Q: A tryptophan sits in one strand of the site on our target, a DUF4232 domain-containing protein from Luteipulveratus. The binder is a nanobody, and both chains are numbered sequentially.

Target: MGYREMVITATNVGPVRCTLTGHATLALADENGGAIKGQQLPRVPMMDDKLVAAERHRLAPGKSAQVYLAWRGESAIAGLPQVKSLRMIATKGSALAPVTLTAHSLPIDIVQGSTFAISGWRAVPERH

Starting nanobody: QVQLQESGGGLVQAGGSLRLSCAASGSSISLYSVTWYRQAPGKQREWVATMFISGSTSYASSVEGRFTLSRDNAKNTVYLQMNSLKPEDTAVYYCNLNSILEDYWGQGTQVTVSS

Here is the predicted structure of the unmutated complex.
Amino acid sequence: MGYREMVITATNVGPVRCTLTGHATLALADENGGAIKGQQLPRVPMMDDKLVAAERHRLAPGKSAQVYLAWRGESAIAGLPQVKSLRMIATKGSALAPVTLTAHSLPIDIVQGSTFAISGWRAVPERH
Amino acid sequence: QVQLQESGGGLVQAGGSLRLSCAASGSSISLYSVTWYRQAPGKQREWVATMFISGSTSYASSVEGRFTLSRDNAKNTVYLQMNSLKPEDTAVYYCNLNSILEDYWGQGTQVTVSS
Repeated sequence: MGYREMVITATNVGPVRCTLTGHATLALADENGGAIKGQQLPRVPMMDDKLVAAERHRLAPGKSAQVYLAWRGESAIAGLPQVKSLRMIATKGSALAPVTLTAHSLPIDIVQGSTFAISGWRAVPERH
Repeated sequence: QVQLQESGGGLVQAGGSLRLSCAASGSSISLYSVTWYRQAPGKQREWVATMFISGSTSYASSVEGRFTLSRDNAKNTVYLQMNSLKPEDTAVYYCNLNSILEDYWGQGTQVTVSS
């Protein structure tokens, strides 16, 4: 019952089409800015991630793509510093940029030595 | 089902060495991130070191340069070589095998470093 996930959305705010490929790279930090190092997996087991591994996502201006961050919440390691901020390299060659966390985001109880996964980039589902 | 058995703890004088073992059964240890944590009485659990699935390692600053992780896939075992031990290293050491869907813990092995 400890499986958790969140969605990270990237939006092309520029005037030209851009391309996202592969898996994003995350940098995780605790409340003091200390790096939290865990096992990053390129595949989310609760999703059929096989088809996304090598796909290219061309985003027109104003369009978005998303990735899933998945991890296992661990009460047995309570008391260890937990993730309080995230930064991301969206695709090879991109700058490391902060990920905005909202008040309704789940606690990201990833600690040193935890395993987490990030999916390949995928289209934002249409609503309804 | 995966089971873990830690061993190799004991009493040692400051400056001495111990090698802890974390032996797994029921699955290949190479499929998991393997982490050692330690806990002294009345203190919070502390991260010690992790061997990632790739075989790369990361260490807490308090042990870096003194402790070394290694893995023997034929014996399905991860080792923590602890050199230049200090009284501050006294704790119960726990081995953890971790994946996104699974989490396994050993029973712990006591390490006591006397001055």

What kind of evidence is there?

A: Every structure and outcome is computed, with no binder made or assayed. Each trial is compared with the template, the best design so far.

Q: What does F52M do? The binder's CDR2 Phe52 rests against target Lys37, Gly38 and Gln39.

A: The modelled interaction gets weaker, and no reliable pose emerges. Flexible methionine may support this loop less well than a rigid ring.

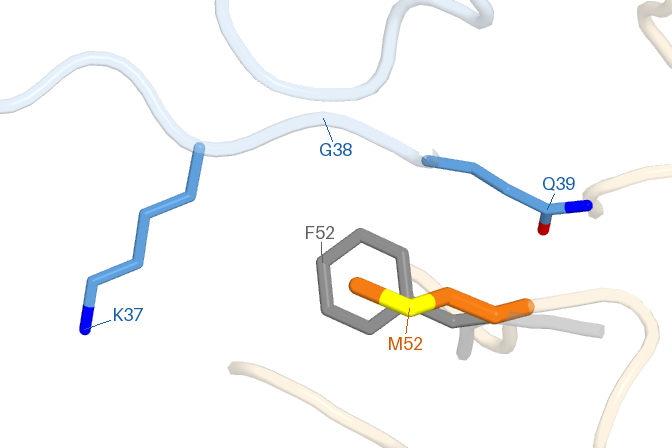
F52M beside target Lys37, Gly38 and Gln39, with the old side chain gray, the new one orange and target residues blue. In every panel, a dashed line is a polar contact in that particular model; the text counts only contacts that most of the models share.

Q: And I53H? Next door, Ile53 packs against target Gln39 and hydrogen-bonds to it through the backbone.

A: This variant is predicted to bind worse, with its placement uncertain. A polar ring may pack less comfortably than isoleucine.

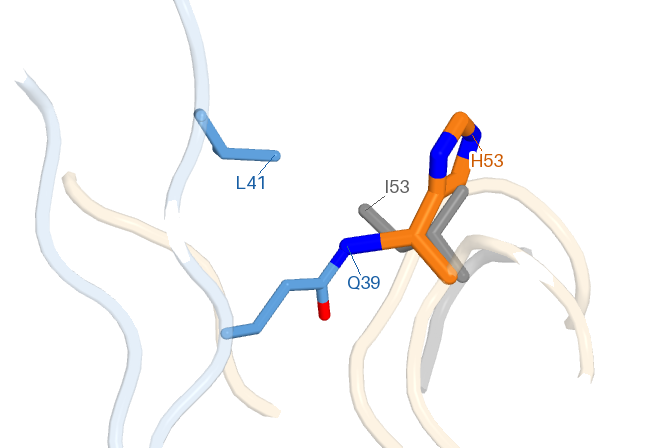
I53H with target Gln39 and Leu41.

Q: E102T changes a CDR3 glutamate that only grazes target Arg72. Does it matter?

A: The predicted effect is neutral, and the template stays. Threonine grazes Arg72 too, so the charge probably contributes little.

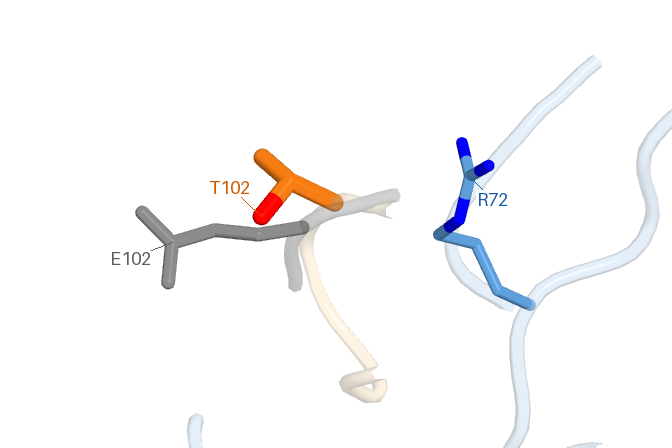
E102T near target Arg72.

Q: What about N98R+L101I in CDR3? Asn98 packs on target Ser114 and hydrogen-bonds to Thr115, while Leu101 touches target Pro45 and Met46.

A: The predicted effect is strongly negative, without a dependable pose. Arginine may be too long for asparagine's close hydrogen bonds, though the two mutations cannot be separated.

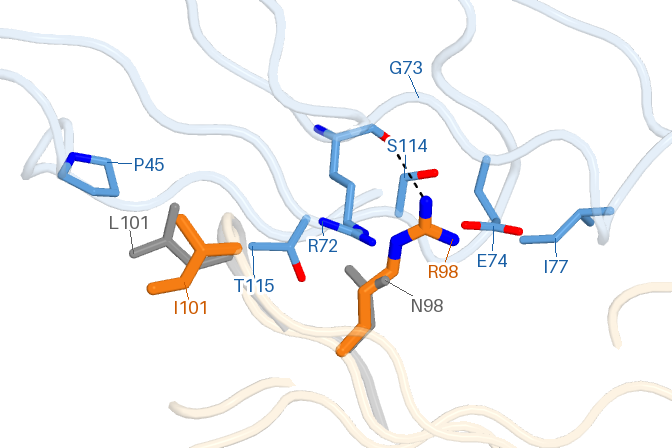
N98R+L101I with target Pro45, Arg72, Ser114 and Thr115.

Q: S58M replaces a CDR2 serine that just brushes target Lys37. What follows?

A: The modelled interaction gets weaker and the pose becomes doubtful. So faint an original contact does not explain why.

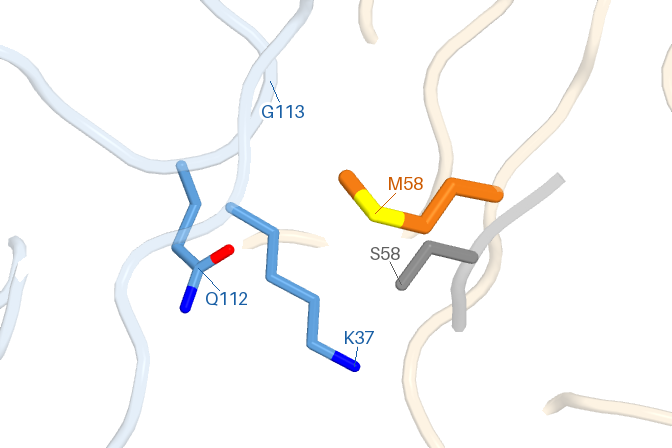
S58M near target Lys37, Gln112 and Gly113.

Q: How does F52W+I100V fare? Phe52 lies along target Lys37 to Gln39, and CDR3 Ile100 sits among target Tyr3, Pro45, Ala70, Trp71 and Phe116.

A: Predicted binding is about unchanged, so neither is kept. Trp52 also reaches target Gly113, while Val100 trades Trp71 for Thr115. Both remain hydrophobic and seem tolerated, although opposing effects could cancel.

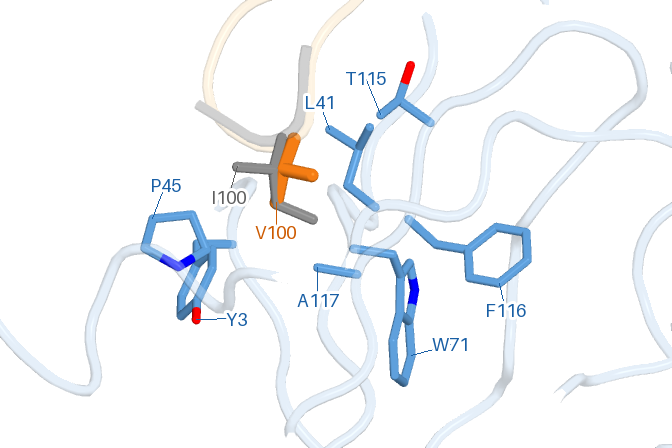
I100V among target Tyr3, Pro45, Trp71 and Phe116.

Q: And S33T, where a CDR1 serine touches target Gln39?

A: The modelled interaction gets stronger, and this becomes the template. Thr33 keeps that contact and adds a hydrogen bond to target Thr115, perhaps because its methyl group helps orient the hydroxyl. Binder Ile100 also shifts toward Thr115, away from target Ala70 and Trp71.

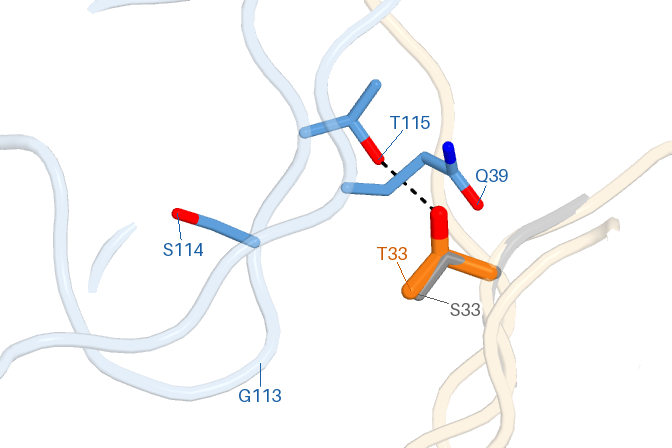
S33T with target Gln39 and Thr115.

Q: What happens with I100T? Ile100 now contacts target Tyr3, Pro45, Thr115, Phe116 and Ala117, with a backbone hydrogen bond to Arg72.

A: It is predicted to bind much worse, and cannot be placed reliably. Threonine is shaped like the valine tolerated earlier, so the likely problem is a hydroxyl in a largely nonpolar pocket.

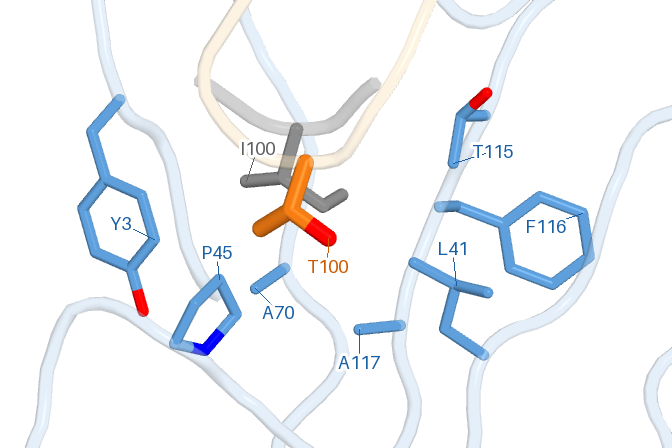
I100T overlaid on the template's pose, with target Tyr3, Pro45 and Phe116.

Q: And I100D, replacing the same isoleucine in that pocket?

A: The predicted effect is again strongly negative, with no trustworthy pose. Burying a carboxylate there probably means shedding water for little return.

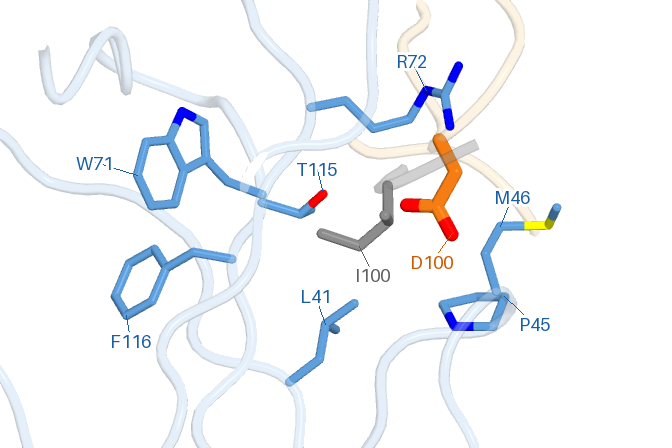
I100D with target Pro45, Trp71, Arg72 and Phe116.

Q: T50E+I100V pairs a mutation in that pocket with one at CDR2 Thr50, which rests on target Gly113. What results?

A: The modelled interaction gets far weaker, leaving the pose unresolved. Since valine was tolerated before, suspicion falls on a long, charged glutamate pressed against the target's backbone, but it is not tried alone.

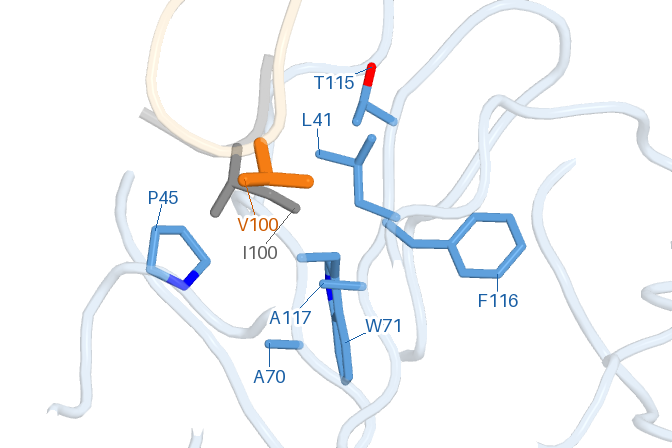
I100V overlaid on the template's pose, with target Pro45, Ala70, Trp71 and Phe116.

Q: What of T33R+L101D? Thr33 touches target Gln39 and hydrogen-bonds to Thr115, and Leu101 lies against target Pro45 and Met46.

A: This pair is predicted to bind far worse and finds no convincing pose. Arginine may crowd a snug polar spot, and aspartate removes nonpolar packing. Either could be responsible.

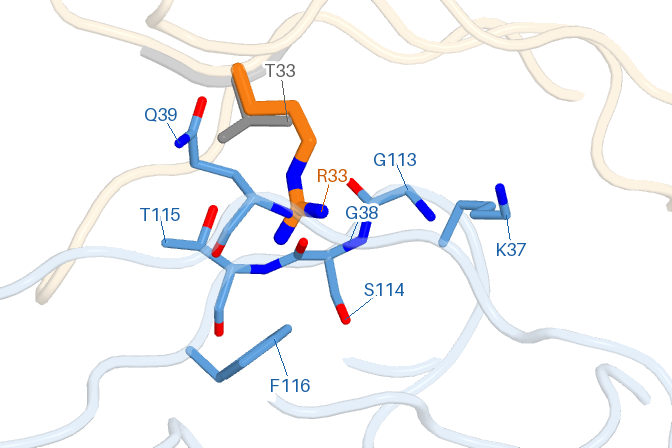
T33R overlaid on the template's pose, with target Gln39, Gly113 and Thr115.

Q: How about F52I+D103S? Phe52 covers target Lys37 to Gln39, and CDR3 Asp103 skims target Arg72, having lain near Glu74 in the starting design.

A: The predicted effect is positive, and both mutations enter the template. Ile52 touches only Gln39, binder Trp47 picks up Lys37, and Ser103 hydrogen-bonds to Glu74. Removing a negative charge near that glutamate plausibly helps, though neither mutation is isolated.

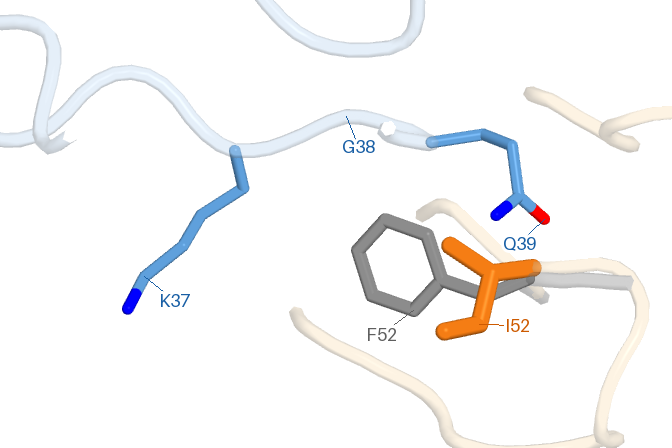
F52I beside target Lys37, Gly38 and Gln39.

Q: Take I53S+S58Y+N98V+L101E. Ile53 contacts target Gln39, and Ser58 target Lys37. Asn98 hydrogen-bonds to target Gly113 and Thr115, while Leu101 touches target Pro45 and hydrogen-bonds through its backbone to Arg72.

A: The modelled interaction gets much weaker, and no pose is credible. Valine cannot make asparagine's side-chain hydrogen bonds, and glutamate brings charge to a nonpolar contact, but the cause could lie with any of the four.

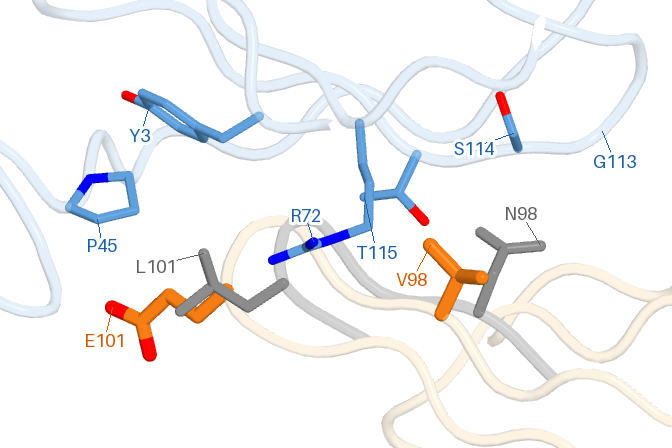
L101E and N98V with target Pro45, Arg72, Gly113 and Thr115.

Q: And T35N+I100V+E102N+S103Y? CDR1 Thr35 hydrogen-bonds to target Gly113's backbone, and Ile100 contacts target Pro45, Ala70, Trp71 and Phe116. Glu102 grazes target Arg72, and Ser103 hydrogen-bonds to target Glu74.

A: This design is predicted to bind better, and all four join the template. Asn35 keeps the Gly113 bond, and Asn102 remains peripheral. Val100 adds target Tyr3, Thr115 and Ala117 to the pocket contacts, while Tyr103 lies across target Arg72, Glu74 and Ile77. Broader packing may explain the gain, which belongs to the set as a whole.

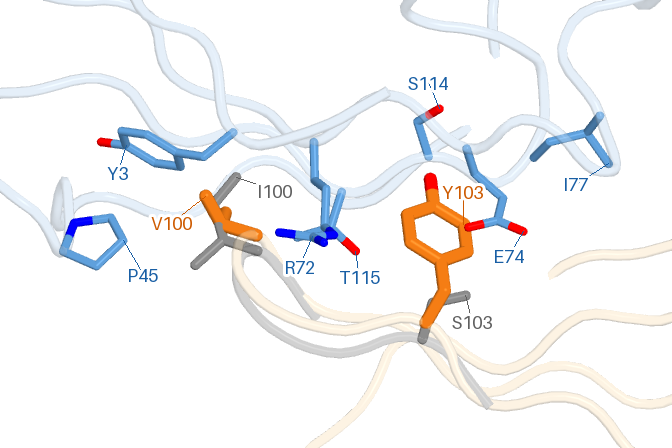
I100V and S103Y with target Tyr3, Pro45, Arg72, Glu74 and Ile77.

Q: What does I53H+N98H do? Ile53 holds target Gln39, and Asn98 hydrogen-bonds to target Gly113 and Thr115.

A: The predicted effect is negative. His53 preserves the Gln39 contacts, but His98 loses the bonds to Gly113 and to Thr115's side chain, retaining those to its backbone. That thinner network may contribute, although I53H was also unfavorable alone.

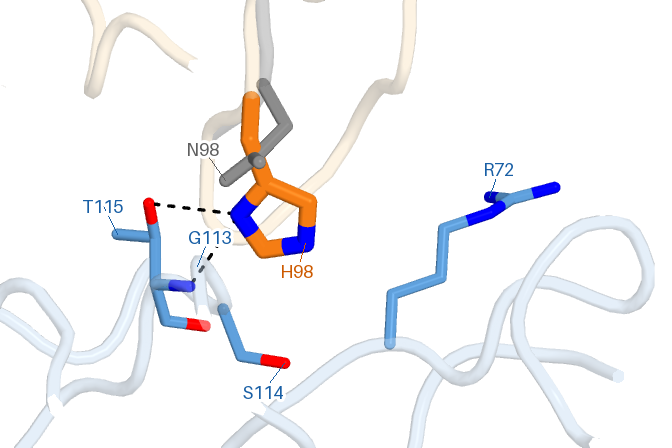
N98H with target Gly113, Ser114 and Thr115.

Q: Consider I52V+S99T+N102V+Y103D. Ile52 touches target Gln39, Ser99 and Asn102 skim target Thr115 and Arg72 respectively, and Tyr103 spans target Arg72, Glu74 and Ile77.

A: The modelled interaction gets weaker. The first three positions change their contacts little, but Asp103 keeps only Arg72, and binder Trp105 loses target Glu74 and Ala76. Swapping a ring for an acid near Glu74 is the likeliest cause, though not an isolated one.

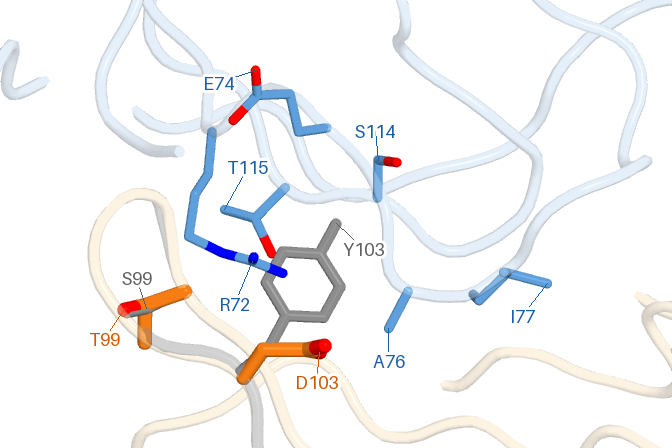
Y103D and S99T with target Arg72, Glu74, Ile77 and Thr115.

Q: What about N35T+I52Y+N98D+V100I? Asn35 bonds to target Gly113, Ile52 touches target Gln39, Asn98 bonds to target Gly113 and Thr115, and Val100 fills the pocket by target Trp71.

A: It is predicted to bind much worse. Thr35 keeps its hydrogen bond and Tyr52 adds target Gly38, but Asp98 loses Gly113, Ile100 loses target Pro45 and Ala70, and the binder lets go of target Lys37. Aspartate lacks asparagine's side-chain donor, which may matter, though the losses are widespread.

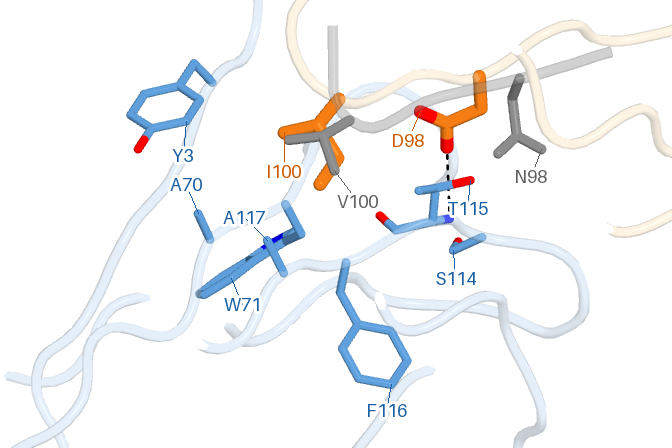
V100I and N98D with target Tyr3, Ala70, Trp71 and Thr115.

Q: And L101V? Leu101 packs against target Tyr3 and Pro45, with a backbone hydrogen bond to Arg72.

A: Predicted binding stays about level, and the template is retained. Val101 gives up the packing but keeps the hydrogen bond, suggesting that leucine's full length is dispensable.

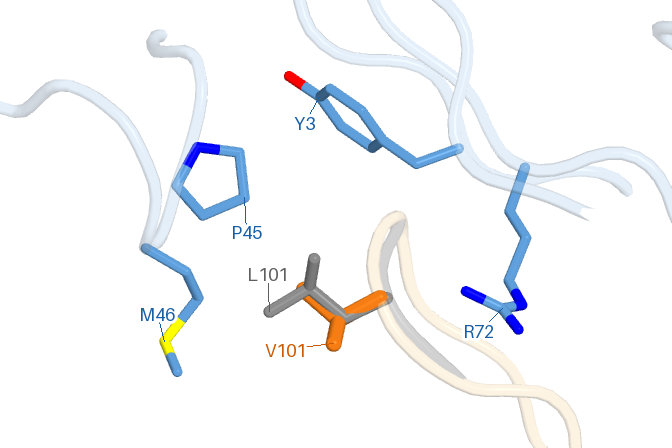
L101V with target Tyr3, Pro45 and Arg72.

Q: Which design is best overall?

A: The one carrying S33T+T35N+F52I+I100V+E102N+D103Y. It is predicted to bind far better than the starting nanobody, with a confidently modelled interface.

Final nanobody: QVQLQESGGGLVQAGGSLRLSCAASGSSISLYTVNWYRQAPGKQREWVATMIISGSTSYASSVEGRFTLSRDNAKNTVYLQMNSLKPEDTAVYYCNLNSVLNYYWGQGTQVTVSS

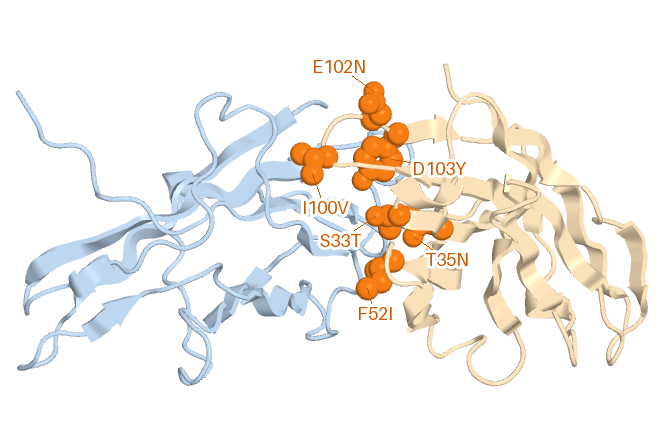
The final complex, with the target pale blue, the binder pale orange and side chains that differ from the start as orange spheres.

Q: What does this target want from a binder?

A: The predictions favor valine or isoleucine at binder position 100, in the pocket around target Tyr3, Pro45, Trp71 and Phe116. Along target Gly113 to Thr115, they favor compact, neutral hydrogen bonders: Thr33, Asn35 and Asn98. Isoleucines at binder positions 52 and 53 suit target Gln39, and binder Tyr103 suits the surface formed by target Arg72, Glu74 and Ile77. Framework Tyr37, Trp47 and Trp105 supply aromatic packing, though no trial varies them. Binder position 101 accepts leucine or valine, and 102 seems permissive.

The predictions disfavor polar side chains at binder position 100, methionine at 52 or 58, and histidine at 53. On the less certain evidence of combined mutations, they also argue against replacing Asn98, putting long charged residues at 33 or 50, and placing acids at 101 or 103.